Substitutions in a nanobody against a Cytophagales DUF2007 protein

The surface covered by this nanobody consisted of one face of a helix, with hydrophobic, small polar and acidic side chains, and the exposed edge of a neighbouring strand near the C terminus. It belonged to a DUF2007 domain-containing protein from Cytophagales. Nothing was measured: all structures and outcomes here were computed.

Target sequence: MTDWQKVYSDRTEYRANIVVSVLEDKGIQPVLINKKDAAYQLGQFEVHVVADDVIRAIKIIKDDIKFE

Starting nanobody: EVQLVESGGGVVQPGGSLRLSCAASGFTISRYIMYWYRQAAGIERELIAYISIRGYTNYVDSVKGRFTISRDNSENTMYLQMNSLRAEDTGLYYCARLPVRRGIYYIPSEGGLHWGQGTLVTVSS

Predicted starting complex, target first:
């Protein structure tokens, strides 16, 4: 069973998509999951990776990405 | 100076095809993650496709199977082949580049990528 874990979340799809694209460029295969409640527009866009990639993904996000 | 110039937009009938070009200057296109976005009237720009430095491509569900992103590194140009066009595809199409300095990706707030001026695609009968 593949164990997927969340490594990033954002209220906007724009930033989540960019995080996905950076992780793919570093050789990780993330999945973007839309968890916004359609009725109330609550929740976030989540970026998930397999468990084996979690530590590396978190490090890439922390060290190689700067949010303005 | 980083510049992106979109071209190839026009008026087509539903079911038609167009090929958009994004000519880049001031940087080498194959060293950056490159994006196609579109904007319909009254809506925010939406991502439709990207191509990674390694050459991986990704598409939103609404264009999968109809649109193909590619690049020609010798011409420093990215392309978007659009087939089976629908009225819902009407909008202003932009290419964009993610800012990167010394291996750090800088994600600006709200549409702060490096953008071109856009090329207009109109799908109407």
């Amino acid at each position: 069973m593949t164990d997927w874990q969340k490594v990033y979340s954002d209220r906007t799809e724009y930033r989540a998509n960019i995080v996905v694209s950076v992780l793919e460029d570093k050789g990780i295969q993330p999945v973007l999951i839309n968890k916004k409640d359609a009725a109330y527009q609550l929740g976030q866009f989540e970026v998930h990776v397999v468990a084996d990639d979690v530590i590396r993904a978190i490090k890439i996000i922390k060290d190689d990405i700067k949010f303005e | 100076e980083v510049q992106l110039v979109e071209s190839g937009g026009g008026v087509v009938q539903p079911g038609g095809s167009l090929r958009l070009s994004c000519a880049a200057s001031g940087f080498t296109i194959s060293r950056y993650i490159m994006y196609w976005y579109r904007q319909a009237a009254g809506i925010e720009r939406e991502l439709i496709a990207y191509i990674s430095i390694r050459g991986y491509t990704n598409y939103v569900d609404s264009v999968k199977g109809r649109f193909t992103i590619s690049r020609d590194n010798s011409e420093n140009t990215m392309y978007l082949q659009m087939n089976s066009l629908r009225a819902e595809d009407t909008g202003l199409y932009y290419c964009a580049r993610l800012p990167v300095r010394r291996g750090i990706y800088y994600i600006p707030s709200e549409g702060g990528l490096h953008w071109g001026q856009g090329t207009l695609v109109t799908v109407s009968s």

Numbering is sequential along each chain and follows no antibody scheme. At the start, the binder's CDR1 and CDR2 loops met the target helix around S21, V22, E24 and D25, while CDR3 reached target Y14 and I18 and paired with the target backbone at D64, K66 and E68. Each step made substitutions in the best binder so far, called the parent, and was compared with it.

Step 1 combined I33L and L98F, which were predicted to destabilize the complex. In the parent, I33 of CDR1 rested against target S21, V22 and D25, and L98 of CDR3 against target I18. The variant could not be placed reliably on the target, so its contacts were unknown and this step could not separate the two substitutions. Neither was kept.

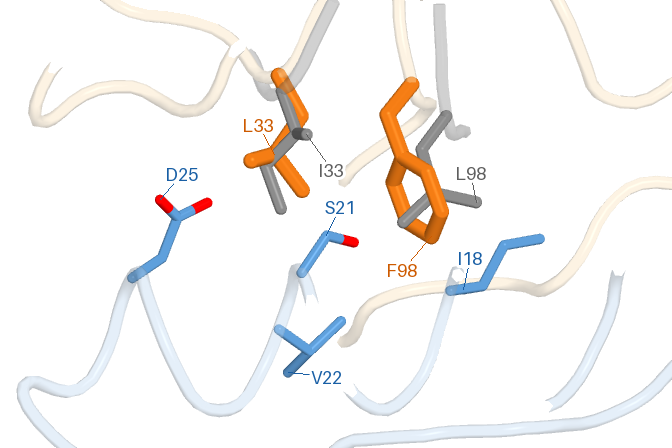
I33L and L98F beside target I18, S21, V22 and D25, with old side chains in gray, new ones in orange and target residues in blue. In every panel, a dashed line is a polar contact in that particular model; the text goes by what most predictions agree on, which may be fewer bonds.

In step 2, the variant with I33Y and G111V was modelled as engaging the target less strongly than the parent did. Binder I33 had sat against the helix, whereas G111 only grazed target Y14. No dependable binding mode emerged. Added bulk at either position may have been responsible, and the parent stayed.

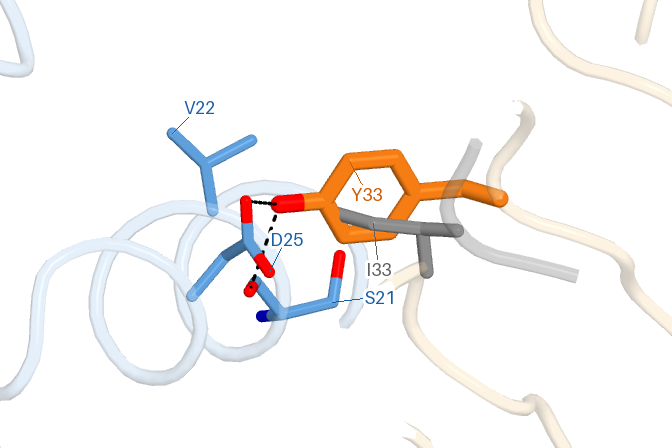
I33Y with target S21, V22 and D25.

Relative to the parent, Y50K in step 3 seemed to leave predicted complex formation about the same. The CDR2 tyrosine had touched target S21 and hydrogen-bonded to target E24. Lysine kept the S21 contact, added a hydrogen bond there and formed a salt bridge with E24. Nearby, binder Y56 gained contacts with target E24 and Q29, but binder Y35 lost its hydrogen bond to S21 and binder I33 left target D25. These changes may have cancelled out, and tyrosine was retained.

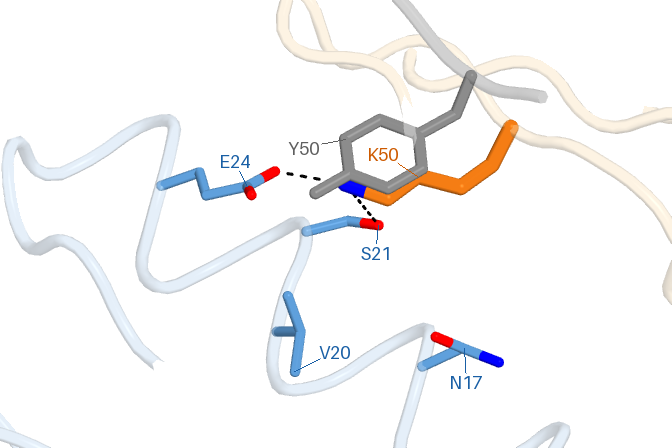
Y50K with target N17, V20, S21 and E24.

Step 4 modified the binder through I53T, and its predicted affinity rose. The CDR2 isoleucine had lain against target D25 and bonded to it through the backbone. Threonine preserved both interactions and added a side-chain hydrogen bond. A similarly branched residue bearing a hydroxyl probably suited the carboxylate better than pure hydrocarbon did. This variant became the parent.

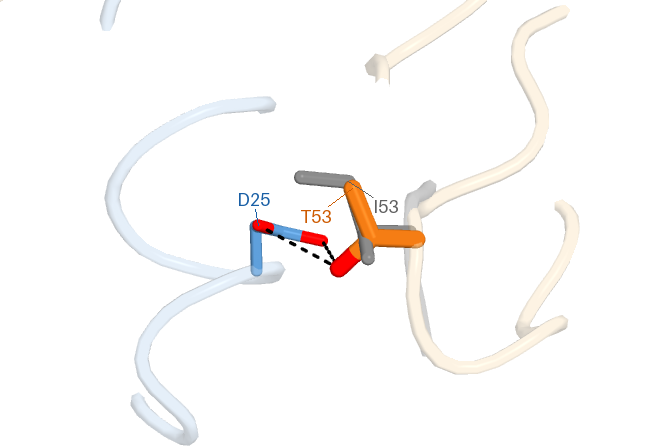
I53T with target D25.

Introduced together in step 5, R102G and I107V produced a large gain in predicted binding. Binder position 102 had no persistent target contact before or after. At 107, valine kept the backbone bonds to target K66 and E68 and the contacts with target I18 and F67, but touched target Y14 in place of I65. Binder I104 also lost contact with target D64. The smaller side chain may have fitted better between helix and strand, although glycine could also have altered the loop. Both were carried forward.

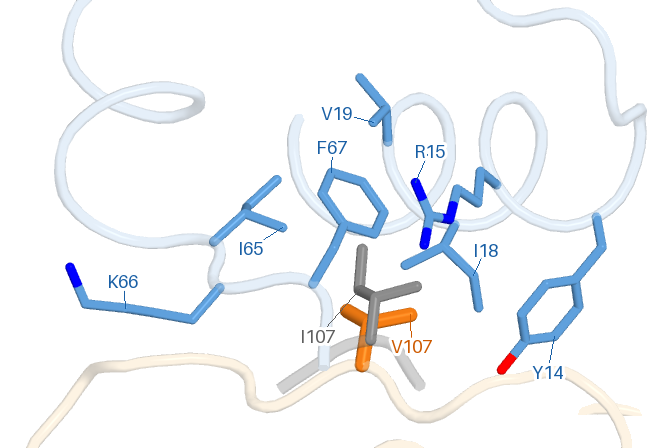
I107V with target Y14, R15, I18, V19, I65, K66 and F67.

Per the model, E110T in step 6 probably impaired recognition of the target, and by a wide margin. In this parent, E110 of CDR3 lay against target Y14, whereas threonine made no lasting contact. Binder Y37 picked up Y14, and binder Y35 stopped leaning on target S21. Threonine was perhaps too short to reach the ring, and glutamate stayed.

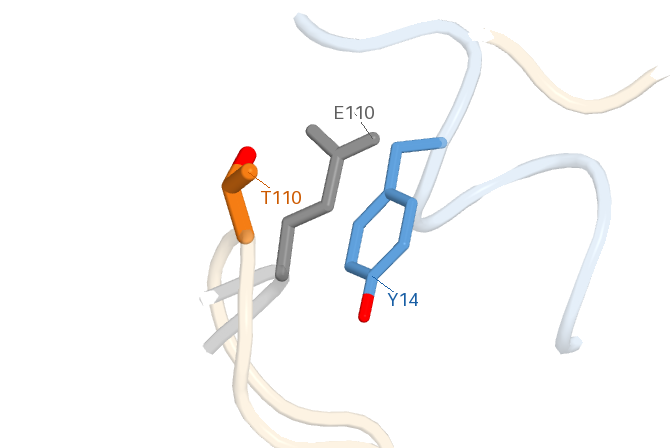
E110T with target Y14.

Step 7, Y105D, was predicted to destabilize the complex severely. The binder's tyrosine had covered target V22 while its backbone paired with target D64 and K66. The variant had no trustworthy placement. Aspartate removed a hydrophobic ring and brought negative charge toward an already acidic region, either of which could explain the loss. It was discarded.

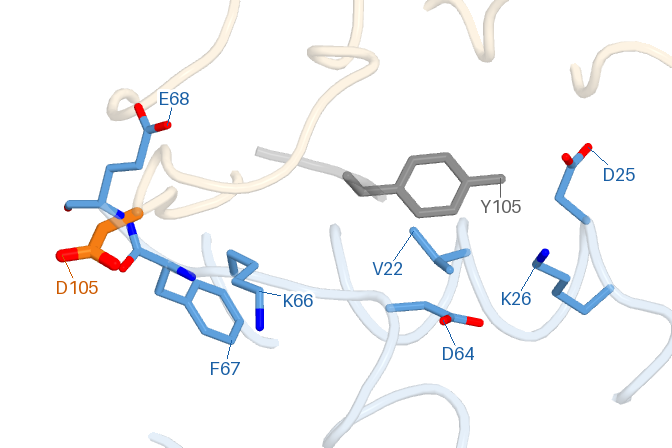
Y105D laid onto the earlier design's pose, with target V22, D25, K26, D64, K66, F67 and E68.

In step 8, the V107I variant engaged the target far less strongly in the model than the parent did. Isoleucine kept the backbone pairing and reached target R15, V19 and I65, but gave up target Y14, and binder Y35 lost contact with target I18. Since G102 remained, this reversal showed that valine itself mattered in this parent. Touching more of the target was no advantage, possibly because the extra carbon changed how the loop sat. Valine was retained.

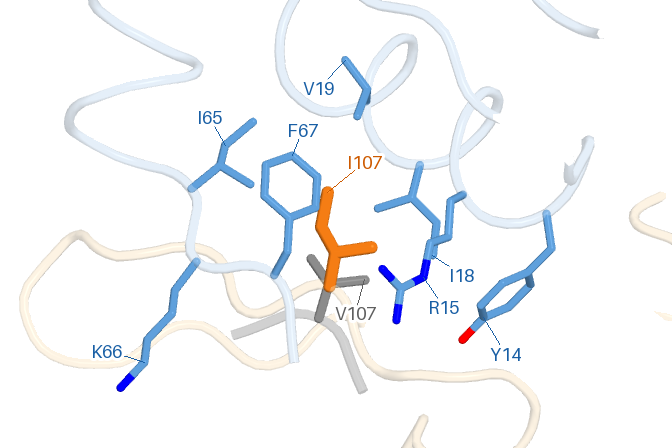
V107I with target Y14, R15, I18, V19, I65, K66 and F67.

Step 9 paired Y50G with S109M, which seemed to disfavor computed complex formation relative to the parent. Glycine lost the tyrosine's contact with target S21, while methionine settled against target E68, which serine had only brushed. Among other shifts, binder S52 and R54 gained hydrogen bonds to target D25, and binder L47 moved from target N17 to Y14. Removing the side chain at 50 may have left a gap, but its effect was not isolated. Both were dropped.

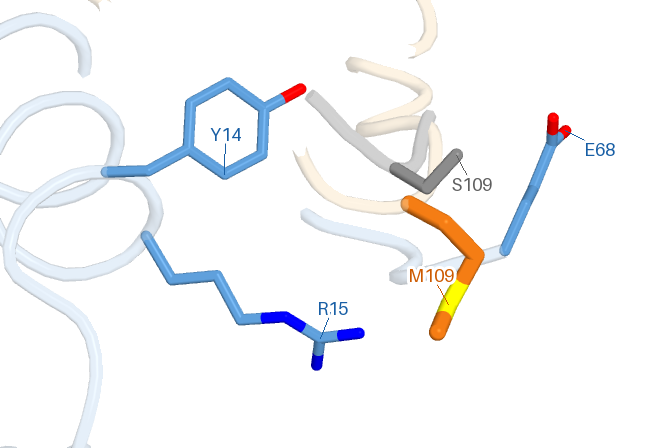
S109M with target Y14, R15 and E68.

In step 10 the binder received I33L alone, and its predicted affinity held roughly steady. Leucine met target S21, V22 and D25, just as isoleucine had. This pointed to L98F as the likelier cause of the loss in step 1, although the parent had changed since then. Isoleucine stayed.

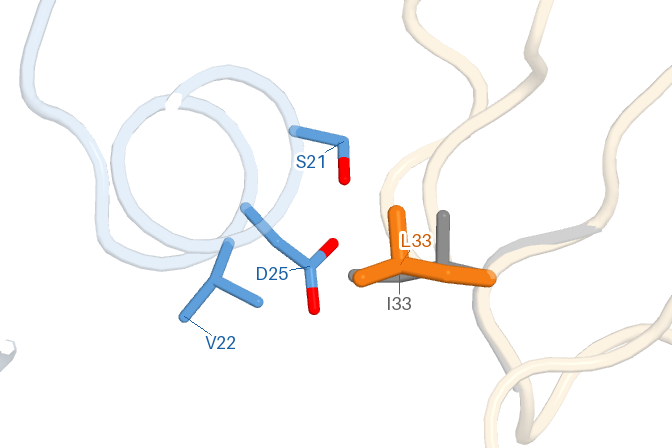
I33L with target S21, V22 and D25.

Introduced into the parent in step 11, Y50I produced a gain in predicted binding. Isoleucine kept the contact with target S21 and added target I18. Binder Y35 shifted from S21 to target Y14, which binder L47 now also touched, and binder S52 formed a hydrogen bond to target D25. A compact hydrophobic side chain may have fitted this part of the helix better than tyrosine or lysine, while filling space that glycine could not. The variant became the parent.

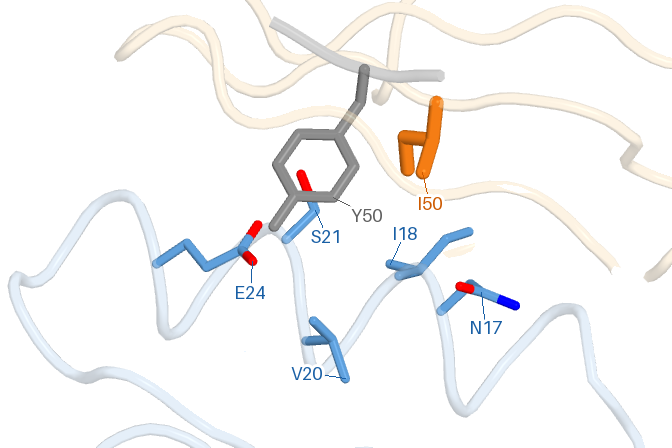
Y50I with target N17, I18, V20, S21 and E24.

According to the model, I33E in step 12 probably impaired recognition severely. Isoleucine had contacted target S21, V22 and D25, and no reliable arrangement was found with glutamate. A carboxylate would plausibly be repelled by D25 and be costly to bury against V22. The parent was unchanged.

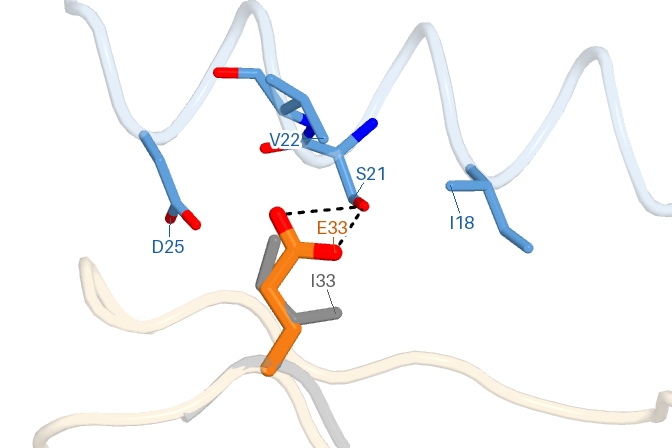
I33E with target I18, S21, V22 and D25.

Step 13 joined Y56R and G103Y, and the computed outcome was a much less stable complex. Binder Y56 had lain against target E24 and Q29, hydrogen-bonding to the latter, and binder G103 had only skimmed target D64. The variant's position on the target was uncertain. Losing the ring's contacts or a flexible loop glycine could each have been costly, and neither substitution was kept.

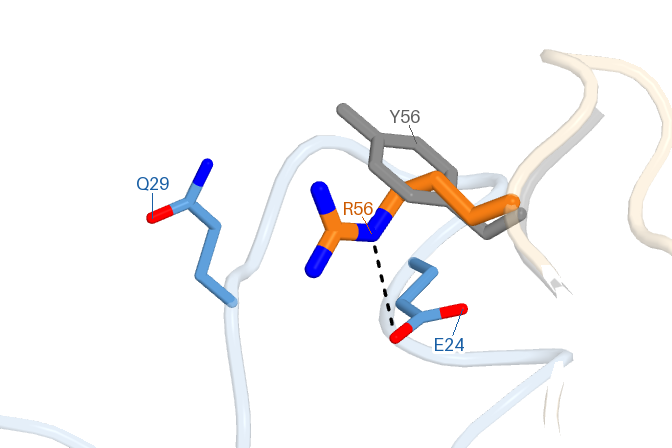
Y56R with target E24 and Q29.

The Y106A variant in step 14 was predicted to engage the target about as strongly as the parent did. The CDR3 tyrosine had rested on target K66 and E68, which alanine scarcely reached. The ring therefore appeared dispensable, perhaps because its neighbours in the loop supplied the backbone pairing. With no gain, tyrosine remained.

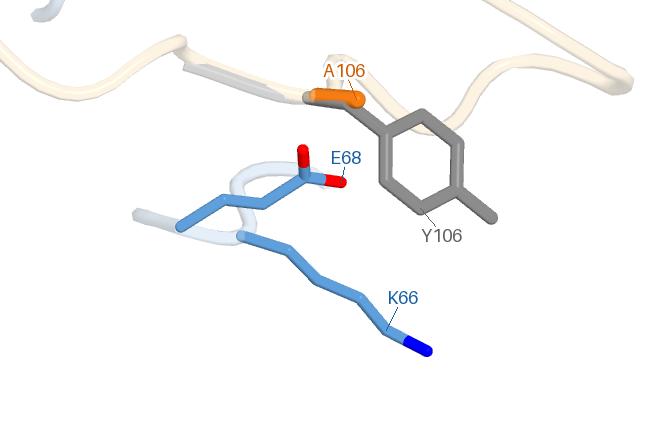
Y106A with target K66 and E68.

Relative to the parent, I33K with N58R in step 15 seemed to disfavor modelled complex formation strongly. Lysine added hydrogen bonds to target S21 and a salt bridge to target D25. Arginine replaced a hydrogen bond to target E24 with a salt bridge and also reached target N17 and V20. However, binder T53 no longer lay against D25, binder R54 lost its backbone bond to it, and binder Y56 stopped resting on target Q29. The new charge pairs may have come at the expense of the CDR2 fit, though neither substitution could be singled out. Both were rejected.

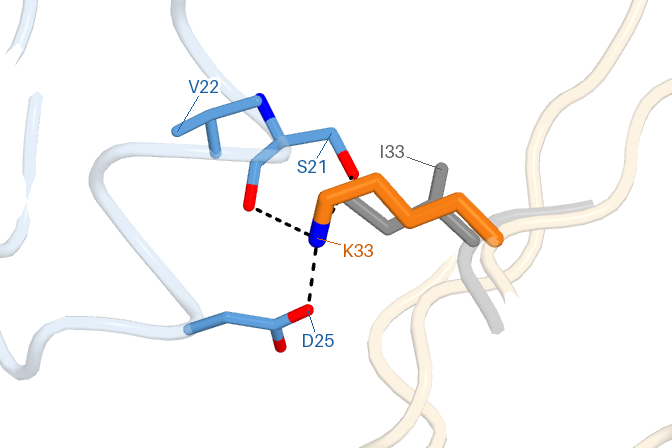
I33K with target S21, V22 and D25.

Step 16 changed the binder through Y35R, and its expected affinity fell sharply. The CDR1 tyrosine had sat against target Y14, whereas arginine made only glancing contact with target Y14 and I18. New contacts from binder Y37 to Y14 and from binder I50 to target N17 did not compensate. A flexible, charged side chain probably suited this hydrophobic patch poorly, and tyrosine was kept.

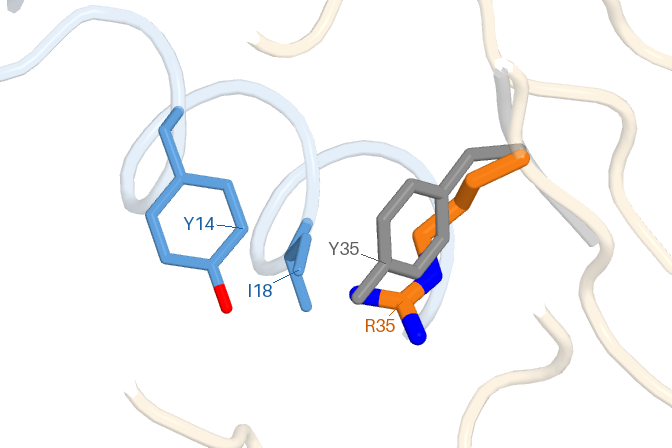
Y35R with target Y14 and I18.

Introduced in step 17, L98F and I104R produced a large loss in predicted binding. Binder L98 had touched target I18, and binder I104 target K66. The variant could not be positioned with confidence. Phenylalanine may have crowded I18, consistent with step 1, or arginine may have been repelled by K66, but neither was tested alone. The parent stayed.

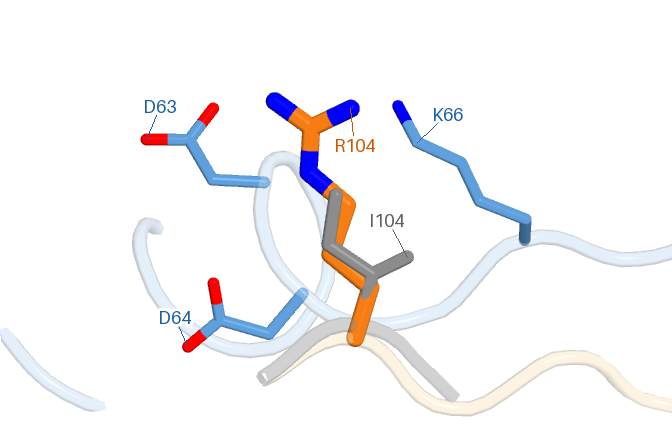
I104R with target D63, D64 and K66.

The best design was the one from step 11, carrying Y50I, I53T, R102G and I107V. Its interface was confidently modelled, and it was predicted to bind far better than the starting nanobody.

Final nanobody: EVQLVESGGGVVQPGGSLRLSCAASGFTISRYIMYWYRQAAGIERELIAIISTRGYTNYVDSVKGRFTISRDNSENTMYLQMNSLRAEDTGLYYCARLPVRGGIYYVPSEGGLHWGQGTLVTVSS

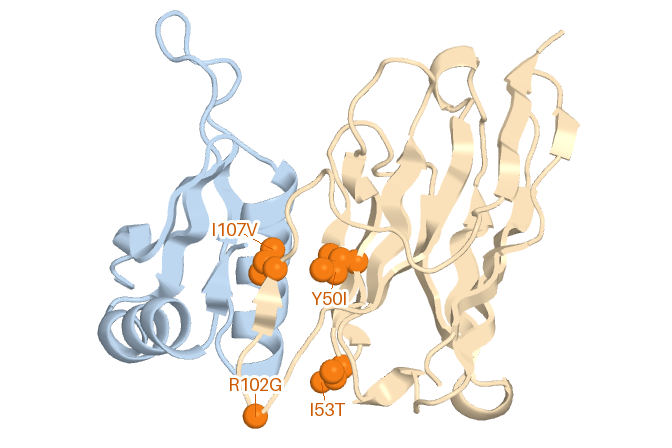
The whole final complex, with the target in pale blue, the binder in pale orange and side chains that differ from the start as orange spheres.

Overall, the predictions favored a binder that paired its CDR3 backbone, at 105 and 107, with target D64, K66 and E68, and covered the helix with closely fitting hydrophobic side chains. That meant valine over isoleucine at binder 107, isoleucine at 50, isoleucine or leucine at 33, and tyrosine at 105 over target V22. Target Y14 was best served by keeping binder Y35 and E110. At the acidic end of the helix, the preferred design used neutral hydrogen-bond donors, notably binder T53 against target D25, with binder Y56 and N58 retained near target Q29 and E24. The ring at binder 106 mattered little.

The predictions disfavored acidic residues at binder 33 and 105, arginine at 35 and threonine at 110. On weaker evidence from paired substitutions, they also argued against aromatic residues at 33 and 98, glycine at 50, and long basic side chains at 33, 56, 58 and 104. Extra salt bridges or a wider spread of contacts did not by themselves improve predicted binding.